# Mutating a minibinder against the F17 fimbrial protein

The target is the F17 fimbrial protein of Escherichia coli.

Target sequence: YDGKITFNGKVVDQTCSVTTESKNLTVKLPTVSANSLASSGKVVGLTPFTILLEGCNTPAVTGAQNVNAYFEPNANTDYTTGNLTNTASSGASNVQIQLLNADGVKAIKLGQAAAAQSVDTVAINDANVTLRYNAQYYATGVATAGDVTSTVNYTIAYQ

Starting binder sequence: DKELKEIVDKFFDYYEKNRDKSIEELKEKFFELQSDDLSKFPEDKQKKLKERHSAFFKIQMEQLKDVPDLLEHQKEVFFIFLVYSVKEIVNQ

Backbone model:
């Protein structure tokens, strides 16, 4: 033979449900001056948000499991920065939205496969699970004034 | 949560009177105000909490020094961060 392909996978009996509130979440970032975003790589306005899960099976049923969100790539993904581009009509230039883990430090790299996106996992210990993330402004140059809007879809991934 | 809110309020009252202090000096005060709450946890949890809080503190206070208008937003972010940091690390 000329090569080998190995397929690995897992079938699990865990299915949490995303709560209604979390299915269509709106995160409002603070209003900031363009001066706070005056050079590439500047960040400001860290704002926490949560995704609430319910109906999870506990470790007594499934054994130990972890869960995280996977943020799906879309048309708003900047694959160089790993951030969301601004889709606001006549909005601010040179500003993106960066997602971060709960620590407010480790960035989530959009446009990467699940294993490389750097999303922290949360242990499932209760029927209710809270996933905690942050969003902030990210400058790709000298920002101009204007609205900032973007969207991302997510799916729930189990470990 | 009431205790964590009080820590945040006391810290930012201190910060407003001590804006010229270094990030390290401000961090010492922030951890001083947390000391009673942190001592309640096992030592391995205390270490994880201190590491997470220290990294968060540095980044957010550097931003606040550059962008003073964020003061009220940063108070809320610090409070939410402390609440969820404790819940996450204690549940690990």

All the structures and binding effects described here are predicted by computer, and none is measured in a laboratory.

## L70G

What happens when L70, in the loop between the binder's helices 3 and 4, becomes glycine? The mutant is predicted to bind far worse. L70 rests against the target's P30, and with glycine there the binder cannot be placed reliably. Lost hydrophobic contact and a floppier loop are both plausible causes. The starting design remains the parent sequence, the best so far and the basis for new mutants.

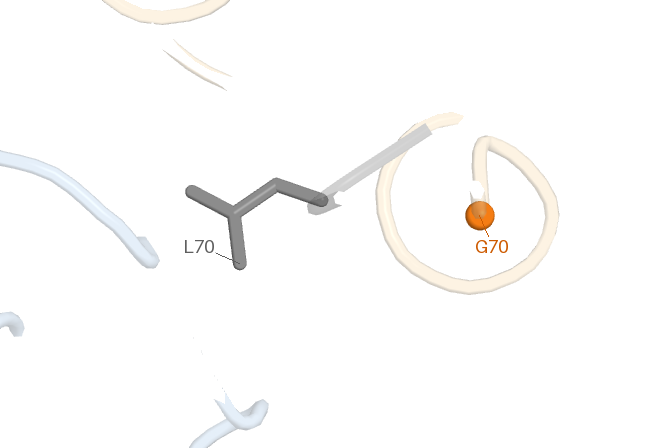
L70G, with the old binder overlaid on the new pose, the old side chain gray, the new residue orange, and no target residue (blue elsewhere) near enough to draw. Dashes in these pictures mark polar contacts in a single prediction; the description keeps to bonds found in a majority of the models.

## L71S/Y84D

How does helix 4 respond to the smaller, polar residues of L71S/Y84D? This mutant comes out far behind in the prediction and is dropped. The binder's L71 has no consistent partner, whereas Y84 lies against the target's T50 and R132. The mutant has no dependable binding position. Losing the aromatic ring is the likelier cause, although the two mutations are not tested separately.

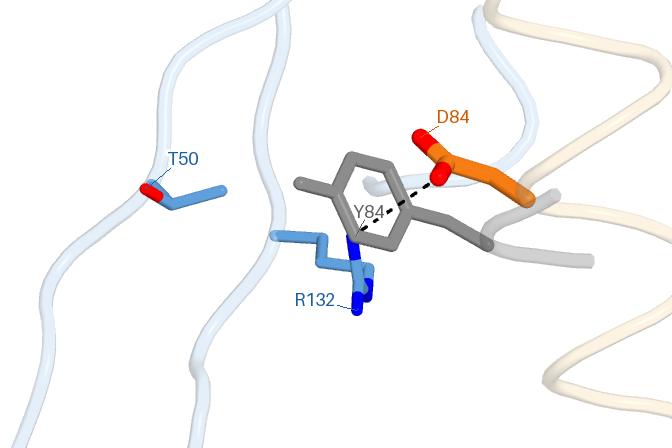
Y84D beside the target's T50 and R132.

## R52M/N91G

What do R52M in helix 3 and N91G in helix 4 do together? Predicted binding is about the same, and the parent sequence stays. Methionine gives up arginine's contact with the target's D103, while position 91 has no steady contact before or after. Other contacts shift too, but the one from R52 appears dispensable.

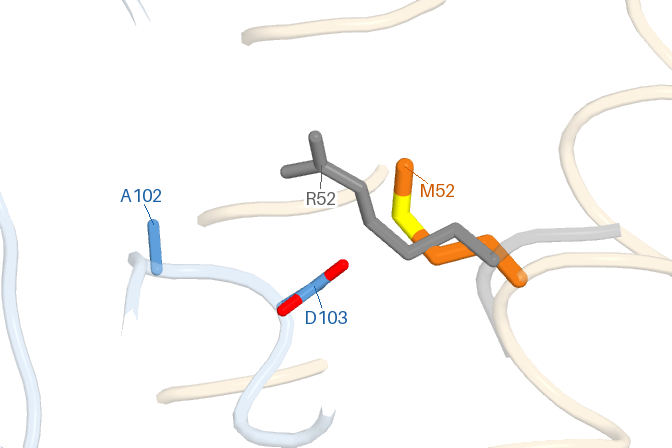
R52M with the target's A102 and D103.

## V77K

What if V77 in helix 4 becomes lysine? Binding is predicted to be far worse, so valine stays. It sits against the target's L46, and the lysine mutant finds no convincing fit. A long, charged side chain probably suits this hydrophobic spot poorly, since burying a charge means stripping away its water.

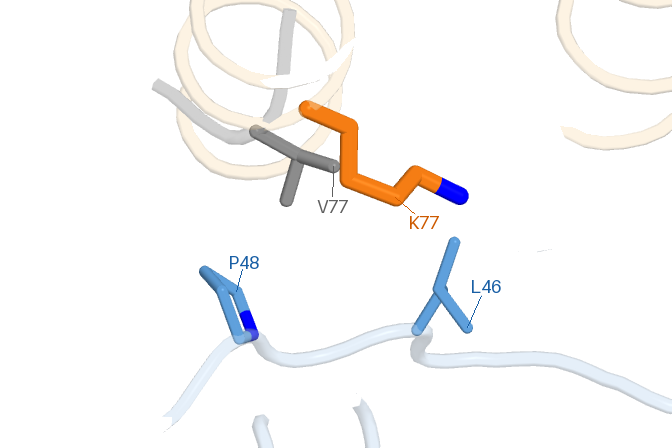
V77K with the target's L46 and P48.

## K5R/I59V

Where does the pair K5R/I59V leave the binder? It comes out roughly level in the prediction and is not kept. Position 5, in helix 1, engages the target in neither form. In helix 3, I59 leans on the target's V105, while the shorter valine only grazes G104 and V105. New contacts from the binder's Q63 and V67 to the target's V44 may offset the loss.

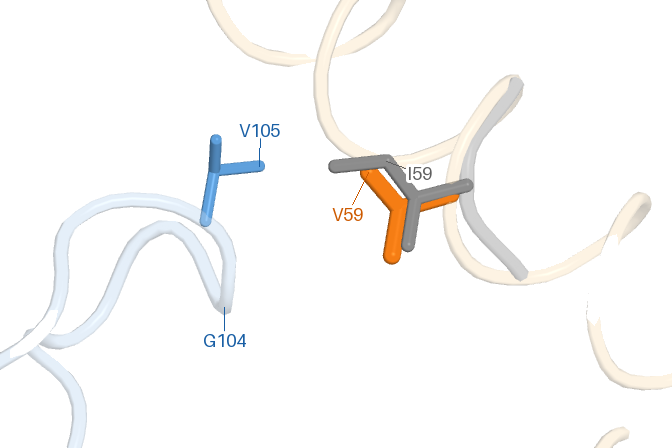
I59V near the target's G104 and V105.

## R52A/I59K/K87E

What follows when R52A/I59K/K87E rearranges the charges on helices 3 and 4? The mutant is predicted to bind worse and is set aside. A52 loses the target's D103, and K59 trades packing against the target's V105 for a hydrogen bond to the backbone of G104. E87 forms a salt bridge with the target's R132, where lysine placed a like charge. An attractive new pairing evidently need not outweigh the changes that accompany it.

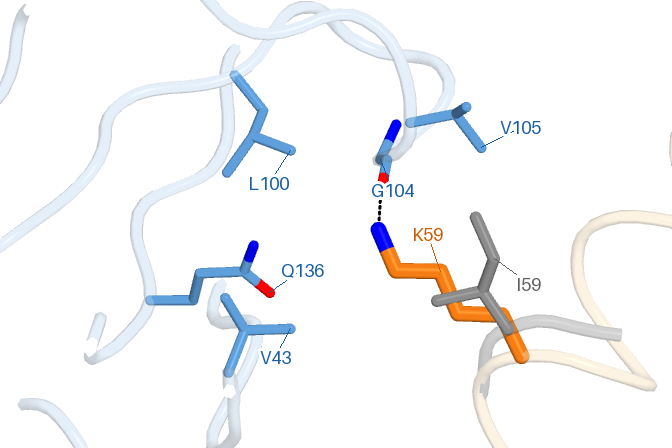
I59K among the target's V43, L100, G104, V105 and Q136.

## F81Y

How much does the hydroxyl added to helix 4 by F81Y matter? The mutant comes out behind in the prediction, so phenylalanine stays. F81 lies against the target's D103, but with tyrosine the binder's placement becomes uncertain. The hydroxyl may lack room or a suitable partner, though there are no trustworthy contacts to confirm this.

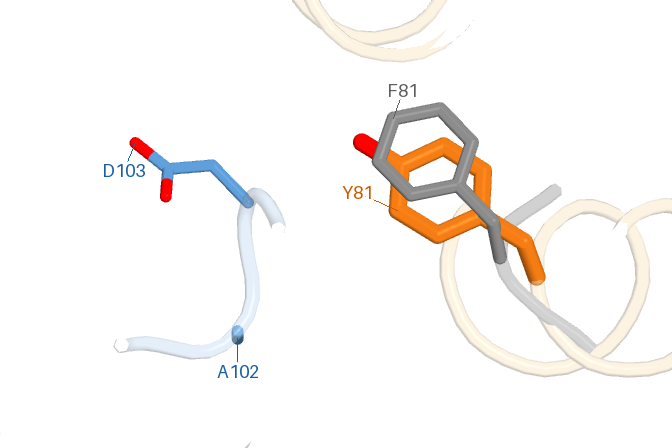
F81Y beside the target's A102 and D103.

## Y84W

What does the larger ring of Y84W do on helix 4? The mutant is predicted to bind better and becomes the parent sequence. Tryptophan keeps tyrosine's contacts with the target's T50 and R132 and also reaches P48, A102 and Y133. As the only mutation, it earns the credit, probably because its broad indole covers this patch more fully.

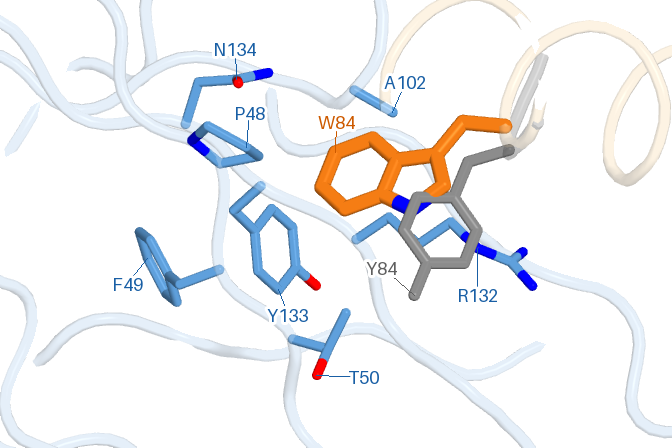
Y84W with target residues including P48, T50, A102, R132 and Y133.

## Q74Y

And if Q74, early in helix 4, becomes tyrosine? This mutant comes out ahead in the prediction, and Y74 is carried forward. Glutamine makes no lasting contact, whereas tyrosine hydrogen-bonds to the backbone of the target's G45. Glycine leaves its backbone accessible, and the rigid ring plausibly holds the hydroxyl within reach of it.

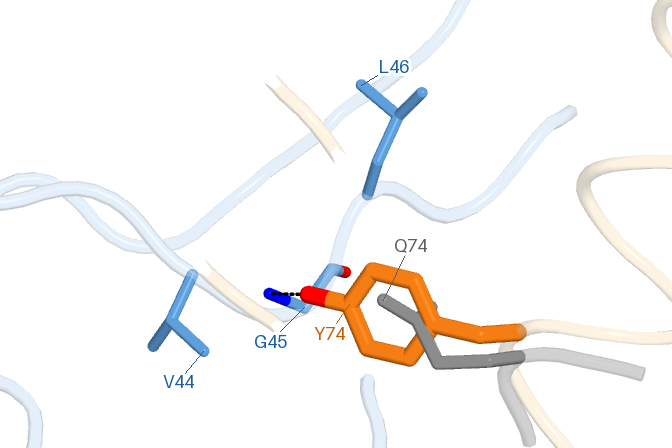
Q74Y with the target's V44, G45 and L46.

## F81K

How does F81K fare, placing a positive charge near the target's acidic D103? It is predicted to bind worse, and the parent sequence stands. Like phenylalanine, lysine touches D103, and it adds hydrogen bonds to the target's N134 and the backbone of A102. Meanwhile the binder's L70 loses the target's P30, among other shifts. The new bonds may not repay the cost of dehydrating and immobilizing a lysine.

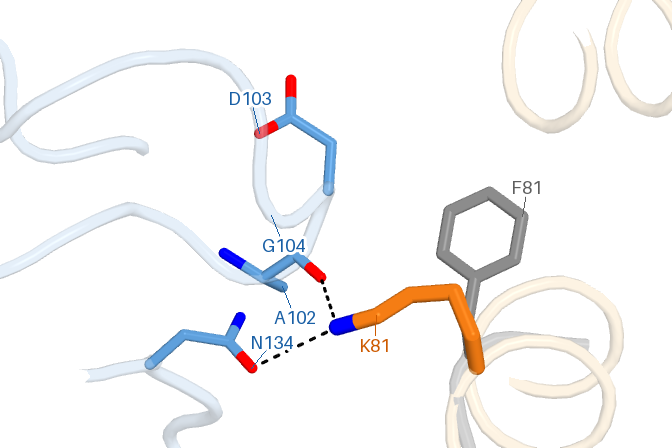
F81K with the target's A102, D103, G104 and N134.

## W84E

What about W84E, which sets an acid opposite the target's R132? The mutant falls far behind in the prediction and is discarded. In the current parent sequence, W84 lies against the target's A102, D103 and R132. Glutamate replaces that packing with a salt bridge to R132, so broad aromatic contact seems worth much more here than complementary charge.

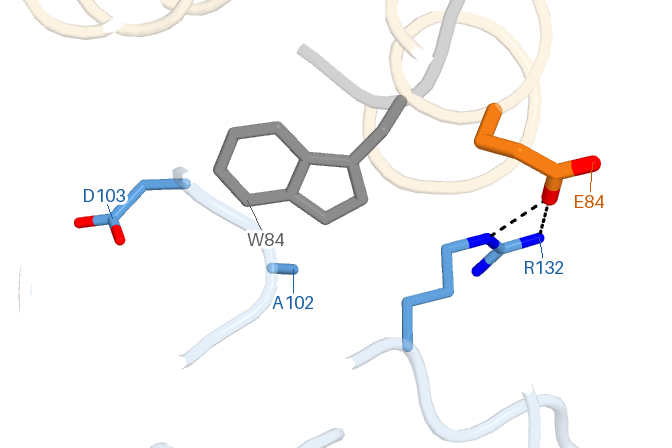
W84E with the target's A102, D103 and R132.

## Q63N

Does shortening a helix 3 side chain with Q63N make a difference? Predicted binding hardly changes, and the mutation is not kept. Glutamine touches the target's V43 and V44, while asparagine retains only V43. The binder's Q60 gains a hydrogen bond to the backbone of the target's G104, which may compensate.

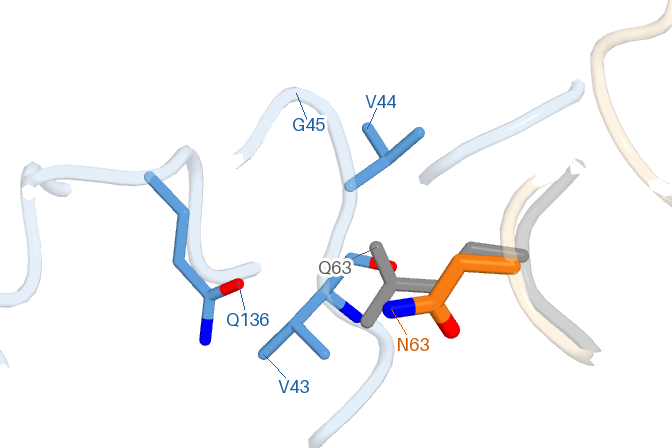
Q63N near the target's V43, V44, G45 and Q136.

## Q63G/F79Y/F81V

What comes of combining Q63G in helix 3 with F79Y and F81V in helix 4? The mutant edges slightly ahead in the prediction, and all three enter the parent sequence. G63 now only brushes the target's V43 and V44, V81 has just a light touch around the target's D103, and position 79 still has no steady partner.

Elsewhere, the binder's R52 and A55 gain contacts with the target's D103 and V105, respectively, and Q60 bonds to the backbone of the target's G104. Smaller side chains may let helix 3 settle differently, but no single mutation can be credited.

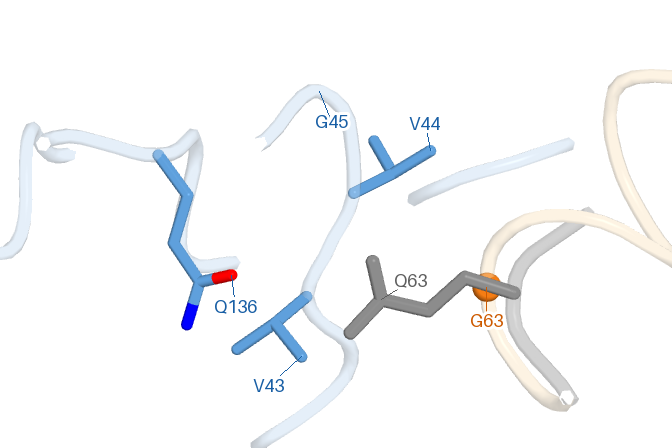
Q63G near the target's V43, V44, G45 and Q136.

## S85T

Is the extra methyl group of S85T felt in helix 4? The mutant is predicted to bind worse, so serine stays. Neither residue makes steady contact with the target. The binder's W84 loses the target's Y133 and R52 loses D103, yet the binder's F56 and D66 gain contacts. These mixed shifts do not clearly explain the result.

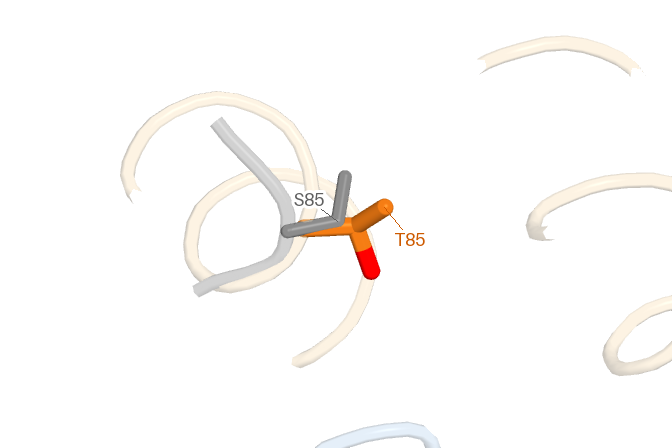
S85T, with no target residue close enough to draw.

## G63H/H73M/K87E

How do helices 3 and 4 take G63H/H73M/K87E? The prediction puts this mutant far behind, and it is dropped. H63 gains packing against the target's V43. M73 keeps the target's P30 and touches G45, but cannot make histidine's hydrogen bond to the backbone of L46. E87 scarcely reaches the target's R132, and the binder's Q60 and L70 lose contacts. The missing H73 bond is a reasonable suspect, though it is not isolated.

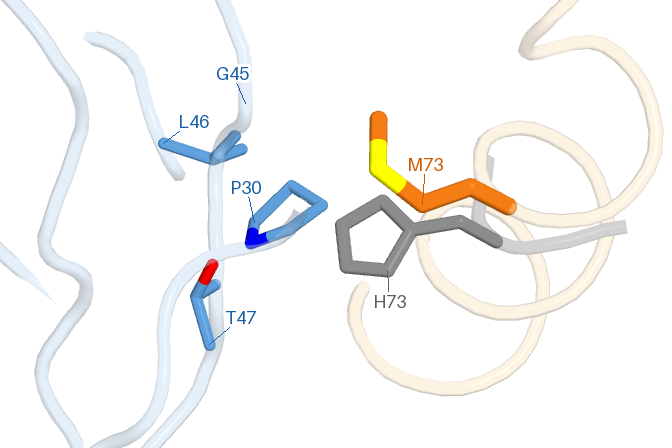
H73M with the target's P30, G45, L46 and T47.

## V81W

What happens when V81W returns an aromatic ring to position 81? Predicted binding is worse, and valine is retained. Where valine only skims the target, tryptophan presses against D103 and hydrogen-bonds to its backbone. However, the binder's R52, Q60 and V77 lose their respective contacts with the target's D103, G104 and P48. The bulky ring may win its own contacts at its neighbors' expense.

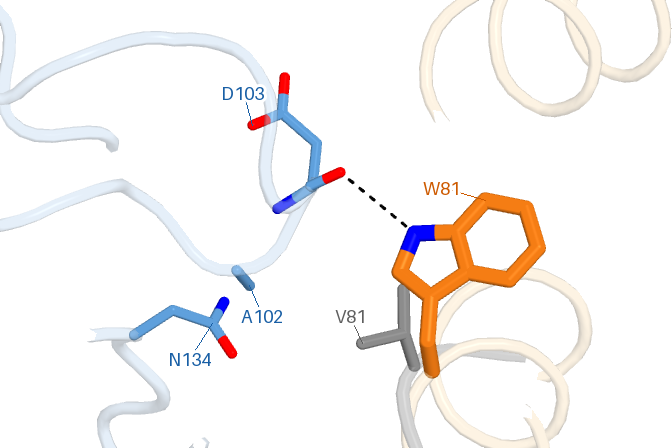
V81W with the target's A102, D103 and N134.

## R52E/K87W

What is the effect of replacing two positive residues through R52E/K87W? The prediction is close to a tie, leaving the parent sequence unchanged. E52 still touches the target's D103, now with a like charge. W87 removes lysine's like charge beside the target's R132 but finds no steady contact. A penalty and a relief may cancel, or both may be small.

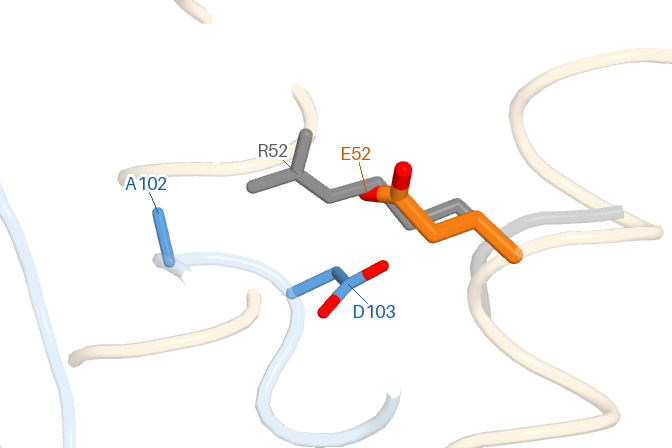
R52E beside the target's A102 and D103.

## V77A/K87D

How does helix 4 fare with V77A/K87D? The mutant is predicted to bind better and becomes the parent sequence. Alanine preserves valine's contacts with the target's L46 and P48, while aspartate turns the like-charge encounter with the target's R132 into a salt bridge. The binder's F56 also gains the target's L46 and G104, and H73 adds a hydrogen bond to the target's T47. Closer seating and matched charge could both contribute, and their shares are unknown.

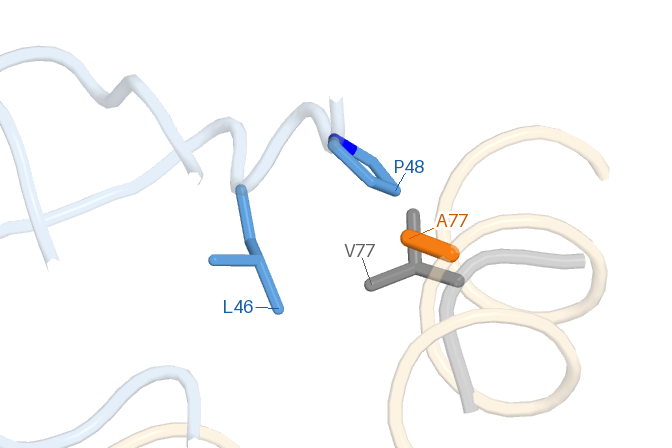
V77A with the target's L46 and P48.

## D66E

Does lengthening the acid in helix 3 with D66E change anything? Predicted binding is essentially unchanged, so aspartate stays. Both residues touch the target's S36 and form a salt bridge with its K42, whose flexible side chain can presumably accommodate either length.

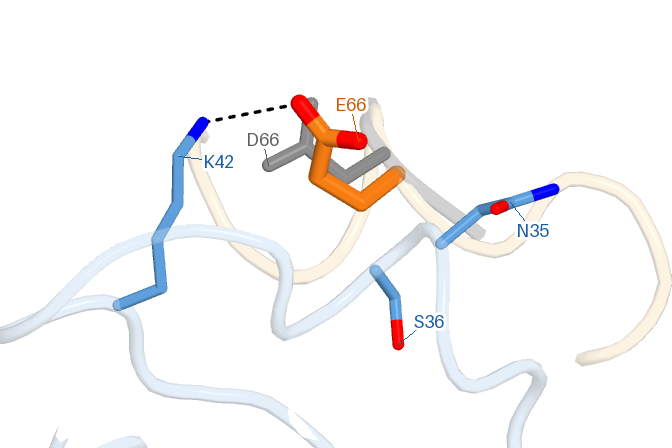
D66E with the target's N35, S36 and K42.

## What the target wants from a binder

The best design overall carries Q63G/Q74Y/V77A/F79Y/F81V/Y84W/K87D. It is predicted to bind far better than the starting design, and its interface is modelled with confidence.

Final binder sequence: DKELKEIVDKFFDYYEKNRDKSIEELKEKFFELQSDDLSKFPEDKQKKLKERHSAFFKIQMEGLKDVPDLLEHYKEAFYIVLVWSVDEIVNQ

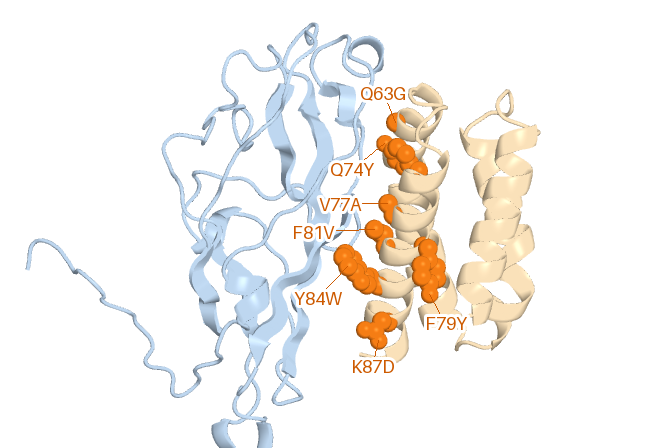
The whole final complex, with the target pale blue, the binder pale orange, and side chains that differ from the start as orange spheres.

The predictions favor an interface carried by the binder's helices 3 and 4 and the loop between them. The clearest preferences are tryptophan at 84, spread over the target's P48, T50, A102, R132 and Y133, and tyrosine at 74, bonded to the backbone of the target's G45. They also favor keeping the hydrophobic L70 against the target's P30.

Combined mutants suggest, less firmly, a hydrogen-bonding histidine at binder position 73, small nonpolar residues at 77 and 81, and aspartate at 87 opposite the target's R132. Glutamate at 87 appears only in combinations predicted to bind worse, so the case for an acid there rests on aspartate. On helix 3, A55, F56, I59 and Q60 cover the target's L46, G104 and V105. Either acid serves at binder position 66, and positions 52 and 63 seem fairly tolerant.

The predictions disfavor glycine at binder position 70, lysine at 77, an acid at 84, threonine at 85, and tyrosine, lysine or tryptophan at 81. Against this target, they tend to reward a new hydrogen bond or salt bridge when the surrounding packing survives, and to penalize one that comes at the cost of that packing.